# A Mixed-Charge Helix-and-Loop Site on L-Rhamnose Mutarotase: A Case Study in Antibody Recognition

The target is L-rhamnose mutarotase from Rhodobacterales, and the binder is an antibody Fv. The site poses a mixed chemical problem. A loop running through L11, S13 and H14 offers a greasy contact, a small polar group and exposed backbone. Beside it lie helices whose small alanines leave shallow hollows, with charges of both signs close by: basic R9, acidic E17 and D76. A binder must fill the hollows while matching each charge.

Every structure and every effect on binding described here was computed by a model; none was measured.

Target: MTRHLMATRILPSHVQEYLAMHRAPDPAVGPALLAHGHADYRLHLLGGYAIASFDYLGSDLDADRARLRALPELADWMACTKACQAPLSEAPNAPVWSPLQQIYPLQGER

Starting design: VH: QVQLQQSGPDVVRPGVSVKISCKGSGYTFTEYSIHWVKQSHAKSLEWIGVIYVKSDFTKYNQKFKGKAAITVDKSSSTAYLELARLTSEDSAIYYCASKNNSLALDYWGQGTSVTVSS VL: DIVLTQSPATLSVTPGDSVSLSCRASQTVQDILHWYQQKSHESPRLLIKYASELVSGIPSRFSGSGSGTDFTLSINSVETEDFGMYFCQQSITRRNTFGAGTKLELK

Co-folded model of the target and the binder:
Amino acid sequence: MTRHLMATRILPSHVQEYLAMHRAPDPAVGPALLAHGHADYRLHLLGGYAIASFDYLGSDLDADRARLRALPELADWMACTKACQAPLSEAPNAPVWSPLQQIYPLQGER
Amino acid sequence: QVQLQQSGPDVVRPGVSVKISCKGSGYTFTEYSIHWVKQSHAKSLEWIGVIYVKSDFTKYNQKFKGKAAITVDKSSSTAYLELARLTSEDSAIYYCASKNNSLALDYWGQGTSVTVSS
Amino acid sequence: DIVLTQSPATLSVTPGDSVSLSCRASQTVQDILHWYQQKSHESPRLLIKYASELVSGIPSRFSGSGSGTDFTLSINSVETEDFGMYFCQQSITRRNTFGAGTKLELK
């Protein structure tokens, strides 16, 4: 299955807070990711950008991500991490997380 | 440099509300959080809550839920603390504070004295 | 909530004395404990972050140590400008709590 890469910007004043949250994450985070088809989930930080990487095992990624963000048991965790994030674009209603464009190999080519 | 400038002292009657301002300068206001801290007569410090300016997300100390409301006006780079139904126990100095990419409160406003008297 | 207990409540000292202020947490805060100084009629001032990291511009006579639940702020050779209140604060849970403070005063 295709591995997904997504990125967001971490506000410069909140980078240390964001890192500290992930040193002791809510223990429900890992199981919830997997239950919603996000396998082998990894999160990296480079130059103020957080980059998420995962194999998607489900049938509707957008629906699974919406359900994941709406889990009541993760409401505080999701709100606190989102408060540290910003969309990559200043456009109105830009999504907080954006997929990375694959430039090699091109999708659907050998 | 980062500066947090608070509104002046208030003397108010019991039962009314007060709104304290905290204007930030010297940095990109929307990329920071603003924390509020109460210092009571006994000199003790209590964290009231935080607003993350870009998202408007607030988080409160449970003791201050229903007492405090934290808001922000992004266009004026100003955060506000509103205190409702004031009693003598609300008489204190109130500080706004902010972090400099750390878990500590690096920058503090000068404080705003609120006195609740009959 | 994590309770921070500072001791002693008051230290009376003569300039030149060396002192230690204690802060104890009700559960581990790792190294995520910070120290503030507040002089009379002033806002708190960050001295030390992460238990032992001296903030730029703070005199080297200040130092911090500890981890987990037990923390110490040390002042080597107290100066007259050091009198005031000292607070510890934890931020491991994003719900900051402060100790009640230690007053450092002239003997």

Numbering runs sequentially along each chain. In the starting model, heavy E31 and K59 formed salt bridges with target R9 and D76, while heavy F57 and L103 covered helix alanines. Light R94 also paired with D76. Each step below altered the best design so far, called the parent.

## 1. Heavy E31T

Step 1 made the mutation E to T at position 31 of the heavy chain, in CDR-H1. It was predicted to be damaging, so the parent stayed unchanged. E31 had paired with target R9, packed against L11 and hydrogen-bonded to S13 through its own backbone. T31 kept only slight contact with S13 and H14. New light-chain contacts, including a D31 salt bridge with R23, did not make up the difference. The likely reason is that threonine has no charge to offer R9.

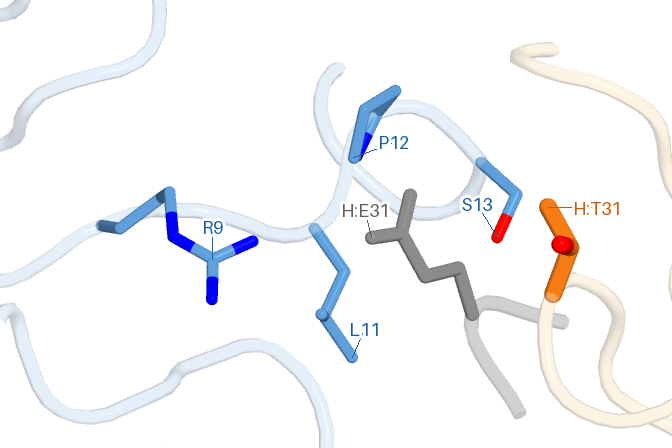
Heavy E31T, with the old side chain in gray, the new one in orange and target residues R9, L11, P12 and S13 in blue. Each close-up shows one of several predicted models, with close polar atoms joined by dashes; only those that persist from model to model count as bonds in the text.

## 2. Heavy S55D

Step 2 made the mutation S to D at position 55 of the heavy chain, in CDR-H2. This was predicted to be advantageous, and D55 was carried forward in the new parent. S55 had only grazed target A83, whereas D55 formed a salt bridge with K82. Nearby, heavy K54 was no longer modelled close to the like-charged R9 and gained a hydrogen bond to the backbone of Q85, though F57 lost its packing on A83. An acid facing a lysine plausibly accounts for the gain.

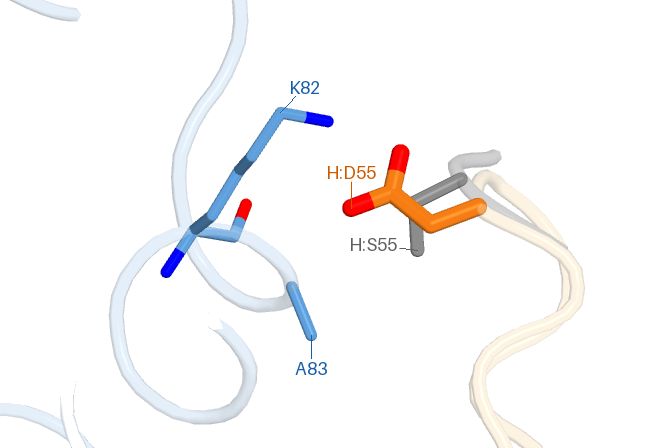
Heavy S55D beside target residues K82 and A83.

## 3. Light Y50D

Step 3 turned to CDR-L2, with the mutation Y to D at position 50 of the light chain. The change was predicted to be tolerated, with no clear gain or loss, and the parent was kept. Y50 had made only marginal contact with target Q16, and D50 made no lasting contact at all. Light D31 gained a salt bridge with R23, without a visible benefit overall. Position 50 probably sits too far out on the rim for its chemistry to matter much.

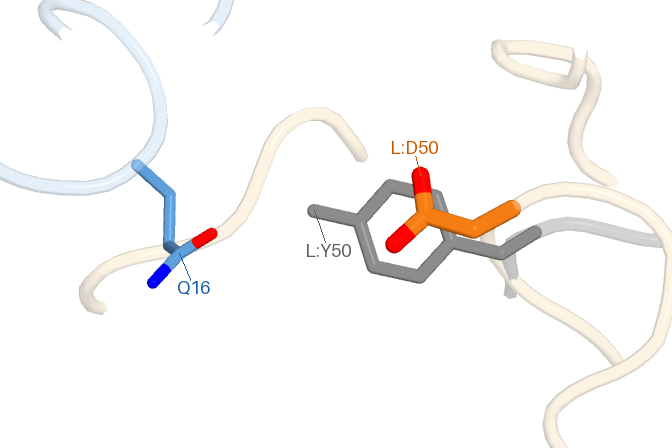
Light Y50D near target residue Q16.

## 4. Heavy S33D and N101L

Step 4 combined two heavy-chain mutations, S to D at position 33 in CDR-H1 and N to L at position 101 in CDR-H3. Together they were predicted to be damaging, and neither was kept. D33 gained a hydrogen bond to target H14 but came close to the like-charged E17. N101 had packed on S13 and Q16, with its side chain hydrogen-bonded to the backbone of V15 and Q16; L101 lost those bonds and most of the packing. Leucine cannot replace asparagine's polar contacts, which may explain part of the loss, but the two effects were not separated.

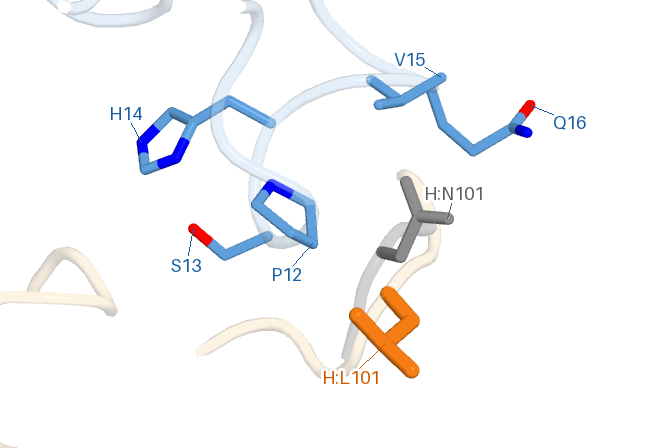
Heavy N101L against target residues P12, S13, H14, V15 and Q16.

## 5. Heavy F57Y and L103N

Step 5 paired F to Y at position 57, in CDR-H2, with L to N at position 103, in CDR-H3, both in the heavy chain. The pair was predicted to be strongly damaging, and the parent stood. Y57 packed on target A75, D76 and A79 and gained a side-chain hydrogen bond to the backbone of D76, but lost C80. N103 kept only faint contact where L103 had packed on E17 and A20. The whole binding pose also shifted, and E31 lost its backbone bond to S13. Putting polar groups at two greasy contacts is a reasonable suspect, though the blame cannot be divided.

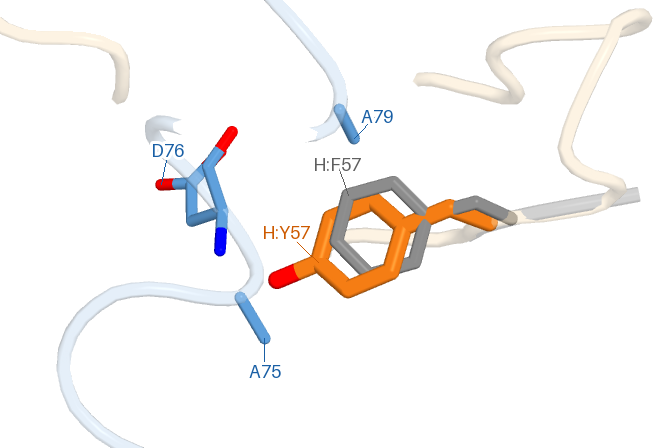
Heavy F57Y, with the old binder laid onto the new pose, near target residues A75, D76 and A79.

## 6. Heavy Y32N

Step 6 made the mutation Y to N at position 32 of the heavy chain, in CDR-H1. It was predicted to be advantageous, and N32 joined D55 in the new parent. Yet the listed contacts hardly changed: Y32 had packed on target S13, and so did N32. The model's contacts therefore do not explain the improvement. At most, they show that a large aromatic ring was not needed to keep this contact.

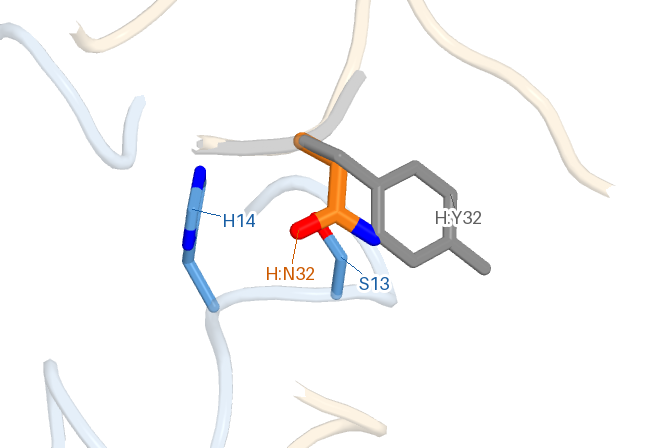
Heavy Y32N beside target residues S13 and H14.

## 7. Heavy Y52L and Light Y50L

Step 7 joined Y to L at heavy position 52, in CDR-H2, with Y to L at light position 50, in CDR-L2. The combination was predicted to be damaging, leaving the parent in place. Y52 had packed on target H14, E17 and A83 and hydrogen-bonded to E17; L52 packed instead on A79 and C80. Light L50 only brushed R23. Around them, heavy E31 lost its salt bridge with R9, and N32 lost its packing on S13. Leucine cannot form the tyrosine's hydrogen bond to E17, a probable contributor, although the mutations were not tested apart.

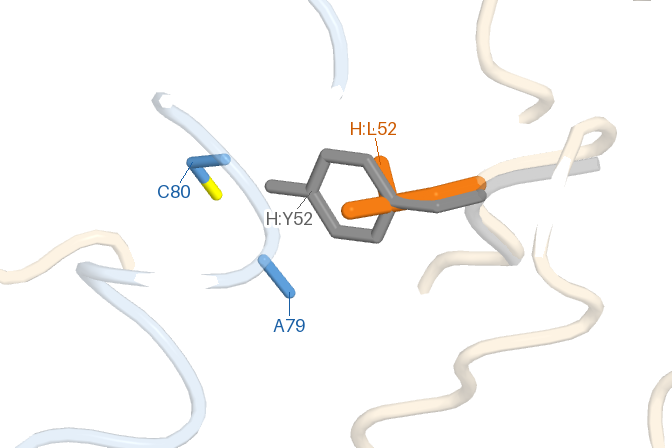
Heavy Y52L, with the old binder laid onto the new pose, near target residues A79 and C80.

## 8. Heavy K54Y and Light Q30E

Step 8 brought together K to Y at heavy position 54, in CDR-H2, and Q to E at light position 30, in CDR-L1. The two were predicted to be advantageous together, and both entered the parent. K54 had packed on target L11 and bonded to the backbone of Q85, but lay near the like-charged K82. Y54 packed on L11, A86 and P87. Light E30 formed a salt bridge with R23, where Q30 had only skimmed A24. Better charge matching at both positions is a fair inference, but the gain cannot be assigned to either one.

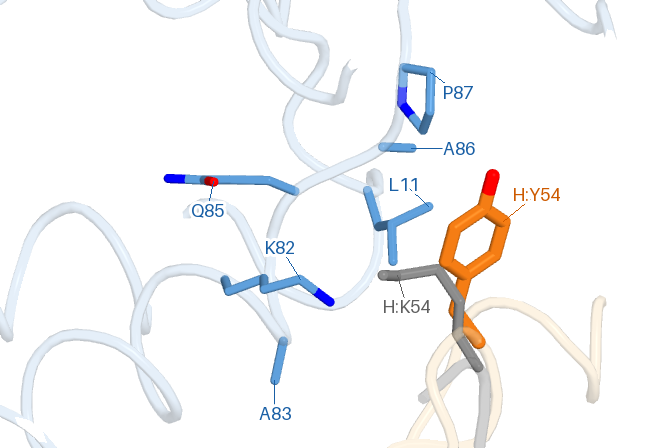
Heavy K54Y among target residues L11, K82, A83, Q85, A86 and P87.

## 9. Light Y50I

Step 9 returned to light position 50 with the mutation Y to I. This was predicted to be tolerated, about level with the parent, which was retained. The tyrosine's weak touch on target Q16 disappeared, and I50 found no stable partner. Light D31 again gained a salt bridge with R23. As an acid had fared similarly here, the position seems largely indifferent to polarity.

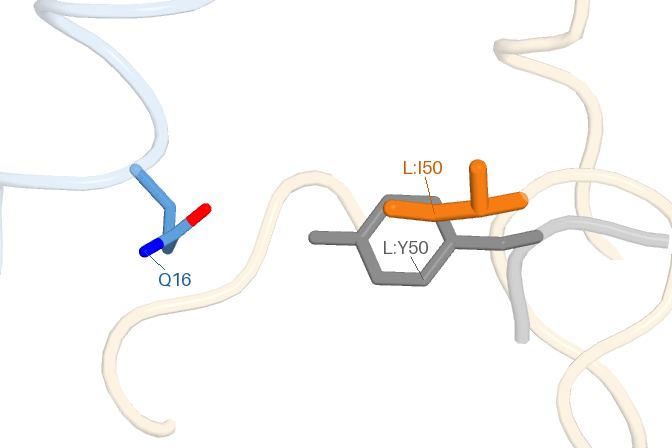
Light Y50I near target residue Q16.

## 10. Heavy F57V

Step 10 made the single mutation F to V at heavy position 57. It was predicted to be damaging, and F57 remained in the parent. The phenylalanine had packed on target A79, C80 and A83; the valine reached only A83. Valine is smaller and lacks an aromatic ring, so it probably leaves the shallow surface between these residues underfilled.

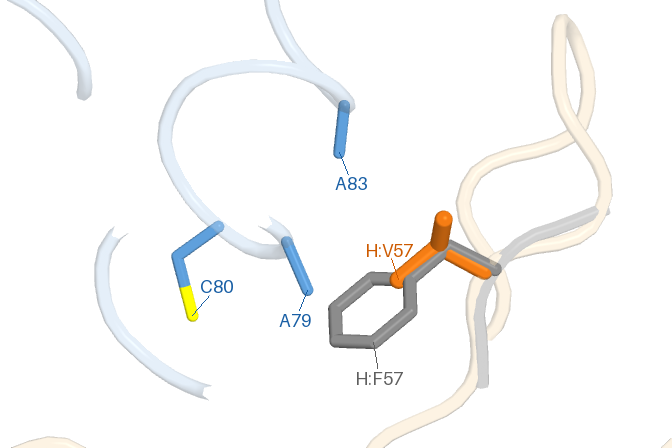
Heavy F57V over target residues A79, C80 and A83.

## 11. Heavy E31Q and L103W

Step 11 combined E to Q at position 31 with L to W at position 103, both in the heavy chain. The pair was predicted to be strongly damaging, and the parent was unchanged. In the parent, E31 paired with target R9 and L103 packed on E17 and A20. The model could not place the variant reliably, so its new contacts cannot be read. Loss of the charge facing R9 and the bulk of tryptophan are both possible causes, and this step cannot choose between them.

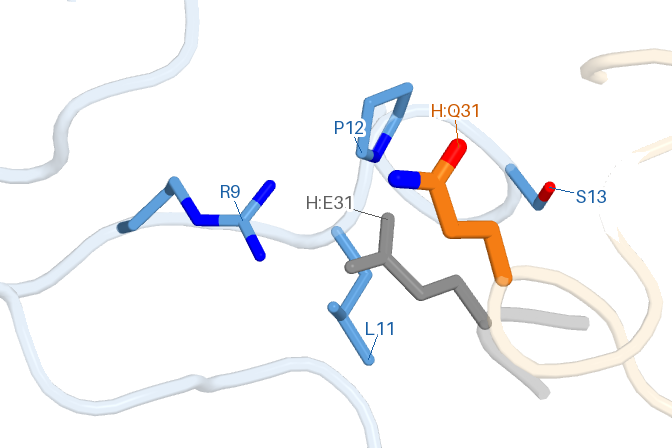
Heavy E31Q, with the variant laid onto the earlier design's pose, near target residues R9, L11, P12 and S13.

## 12. Light I32T

Step 12 made the mutation I to T at position 32 of the light chain, in CDR-L1. The swap was predicted to be tolerated, and the parent carried on as before. Both I32 and T32 made only slight contact with target R23. With so little contact to lose, trading a greasy side chain for a small polar one would be expected to matter little.

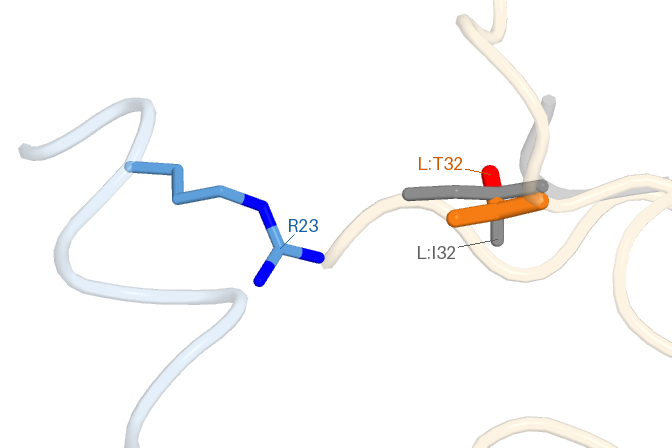
Light I32T beside target residue R23.

## 13. Heavy N101D and Light R94L

Step 13 joined N to D at heavy position 101 with R to L at light position 94, in CDR-L3. As a pair they were predicted to be tolerated, giving no reason to replace the parent. D101 kept the side-chain bonds to the backbone of target V15 and Q16 and packed on P12, S13, V15 and Q16. L94 lost the arginine's salt bridge with D76 and only grazed E17 and C80. Heavy K59 also pairs with D76, which may soften that loss, but a gain at one position could equally be hiding a cost at the other.

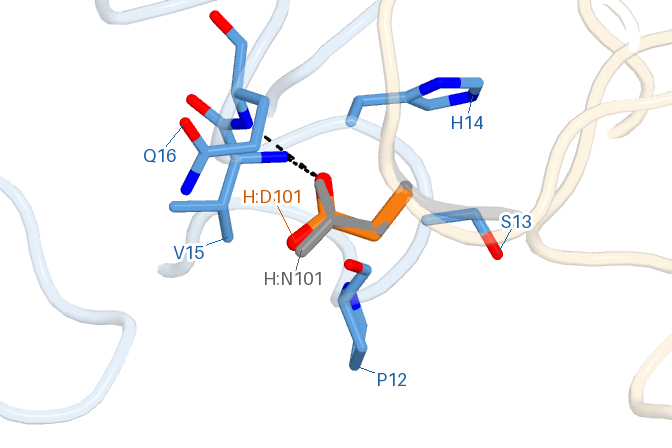
Heavy N101D against target residues P12, S13, H14, V15 and Q16.

## 14. Heavy S33H

Step 14 made the mutation S to H at heavy position 33. It was predicted to be damaging, so S33 stayed. The serine had made slight contact with target H14, and H33 packed on it more fully. In exchange, N32 lost both its packing and its hydrogen bond at S13, and light E30 lost its salt bridge with R23. The larger side chain probably disturbed its surroundings more than its new contact repaid.

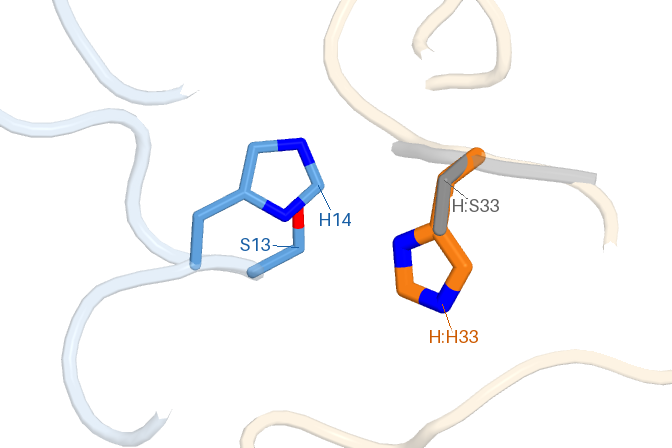
Heavy S33H beside target residues S13 and H14.

## 15. Heavy Y54F

Step 15 made the mutation Y to F at heavy position 54. The result was predicted to be tolerated, and the parent kept its tyrosine. Both side chains packed on target L11, A86 and P87. The two differ only by a hydroxyl, so the aromatic ring appears to supply most of what this position contributes.

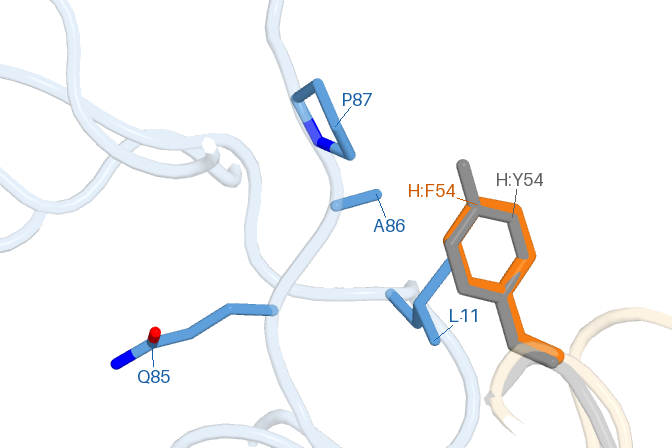
Heavy Y54F near target residues L11, Q85, A86 and P87.

## 16. Heavy D55Y

Step 16 made the mutation D to Y at heavy position 55. This was predicted to be damaging, and D55 was retained. The aspartate's salt bridge with target K82 vanished. Y55 instead packed on K82, A83 and Q85 and hydrogen-bonded to the backbone of Q85. More contacts did not mean a better prediction, perhaps because none replaced the paired charges.

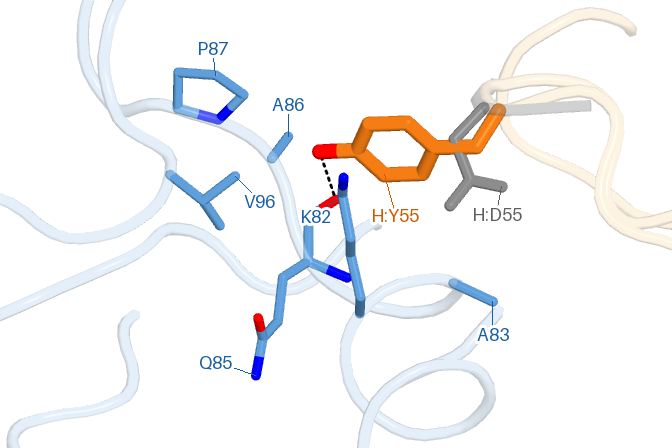
Heavy D55Y among target residues K82, A83, Q85, A86, P87 and V96.

## 17. Heavy F57W and Light E30V

Step 17 combined F to W at heavy position 57 with E to V at light position 30. Together they were predicted to be damaging, and the parent was kept. W57 packed on the same target residues as F57: A79, C80 and A83. V30 only brushed R23, where E30 had formed a salt bridge. The lost charge pair is the clearer candidate, but the larger ring may also have carried a cost.

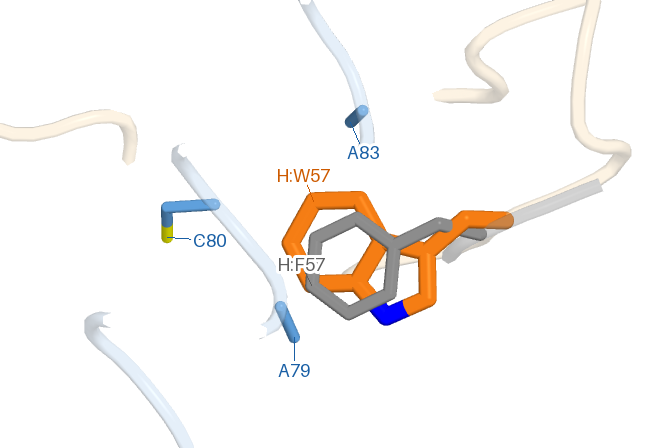
Heavy F57W over target residues A79, C80 and A83.

## The Final Design

The overall best was the parent established at step 8, carrying heavy Y32N, K54Y and S55D and light Q30E. It was predicted to be far better than the starting design, with a confidently modelled interface.

Final design: VH: QVQLQQSGPDVVRPGVSVKISCKGSGYTFTENSIHWVKQSHAKSLEWIGVIYVYDDFTKYNQKFKGKAAITVDKSSSTAYLELARLTSEDSAIYYCASKNNSLALDYWGQGTSVTVSS VL: DIVLTQSPATLSVTPGDSVSLSCRASQTVEDILHWYQQKSHESPRLLIKYASELVSGIPSRFSGSGSGTDFTLSINSVETEDFGMYFCQQSITRRNTFGAGTKLELK

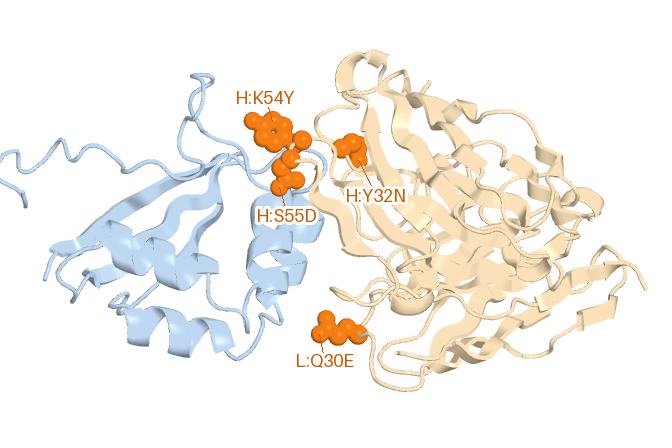
The whole final complex, with the target in pale blue, the binder in pale orange and the side chains that differ from the start as orange spheres.

## What This Target Wants from a Binder

The predictions favor a heavy chain that matches charge around a greasy, aromatic center. Position 31 wants an acid facing R9: threonine alone was damaging, and glutamine failed alongside another mutation. Position 55 also wants an acid, opposite K82, since aspartate outperformed both serine and tyrosine. At position 54, tyrosine and phenylalanine were equivalent; their advantage over lysine is less certain, because K54Y arrived with light Q30E.

Position 57 favors phenylalanine over the A79, C80 and A83 surface. Valine was too little, while tyrosine and tryptophan were tried only in losing pairs. Leucine at 103 and tyrosine at 52 likewise look worth keeping, again on paired evidence. Position 101 seems to need a polar side chain that can reach the backbone of V15 and Q16. Position 32 favored asparagine over tyrosine for reasons the contacts do not show, and position 33 is best left small. K59, paired with D76, was never varied.

The light chain appears more forgiving. Position 50 accepted an acid or isoleucine, and position 32 accepted threonine. An acid at 30 can pair with R23, though its separate value was not isolated, and the need for R94 remains unclear. Above all, the predictions advise against giving up a matched charge for extra packing, or judging a mutation by its number of contacts alone.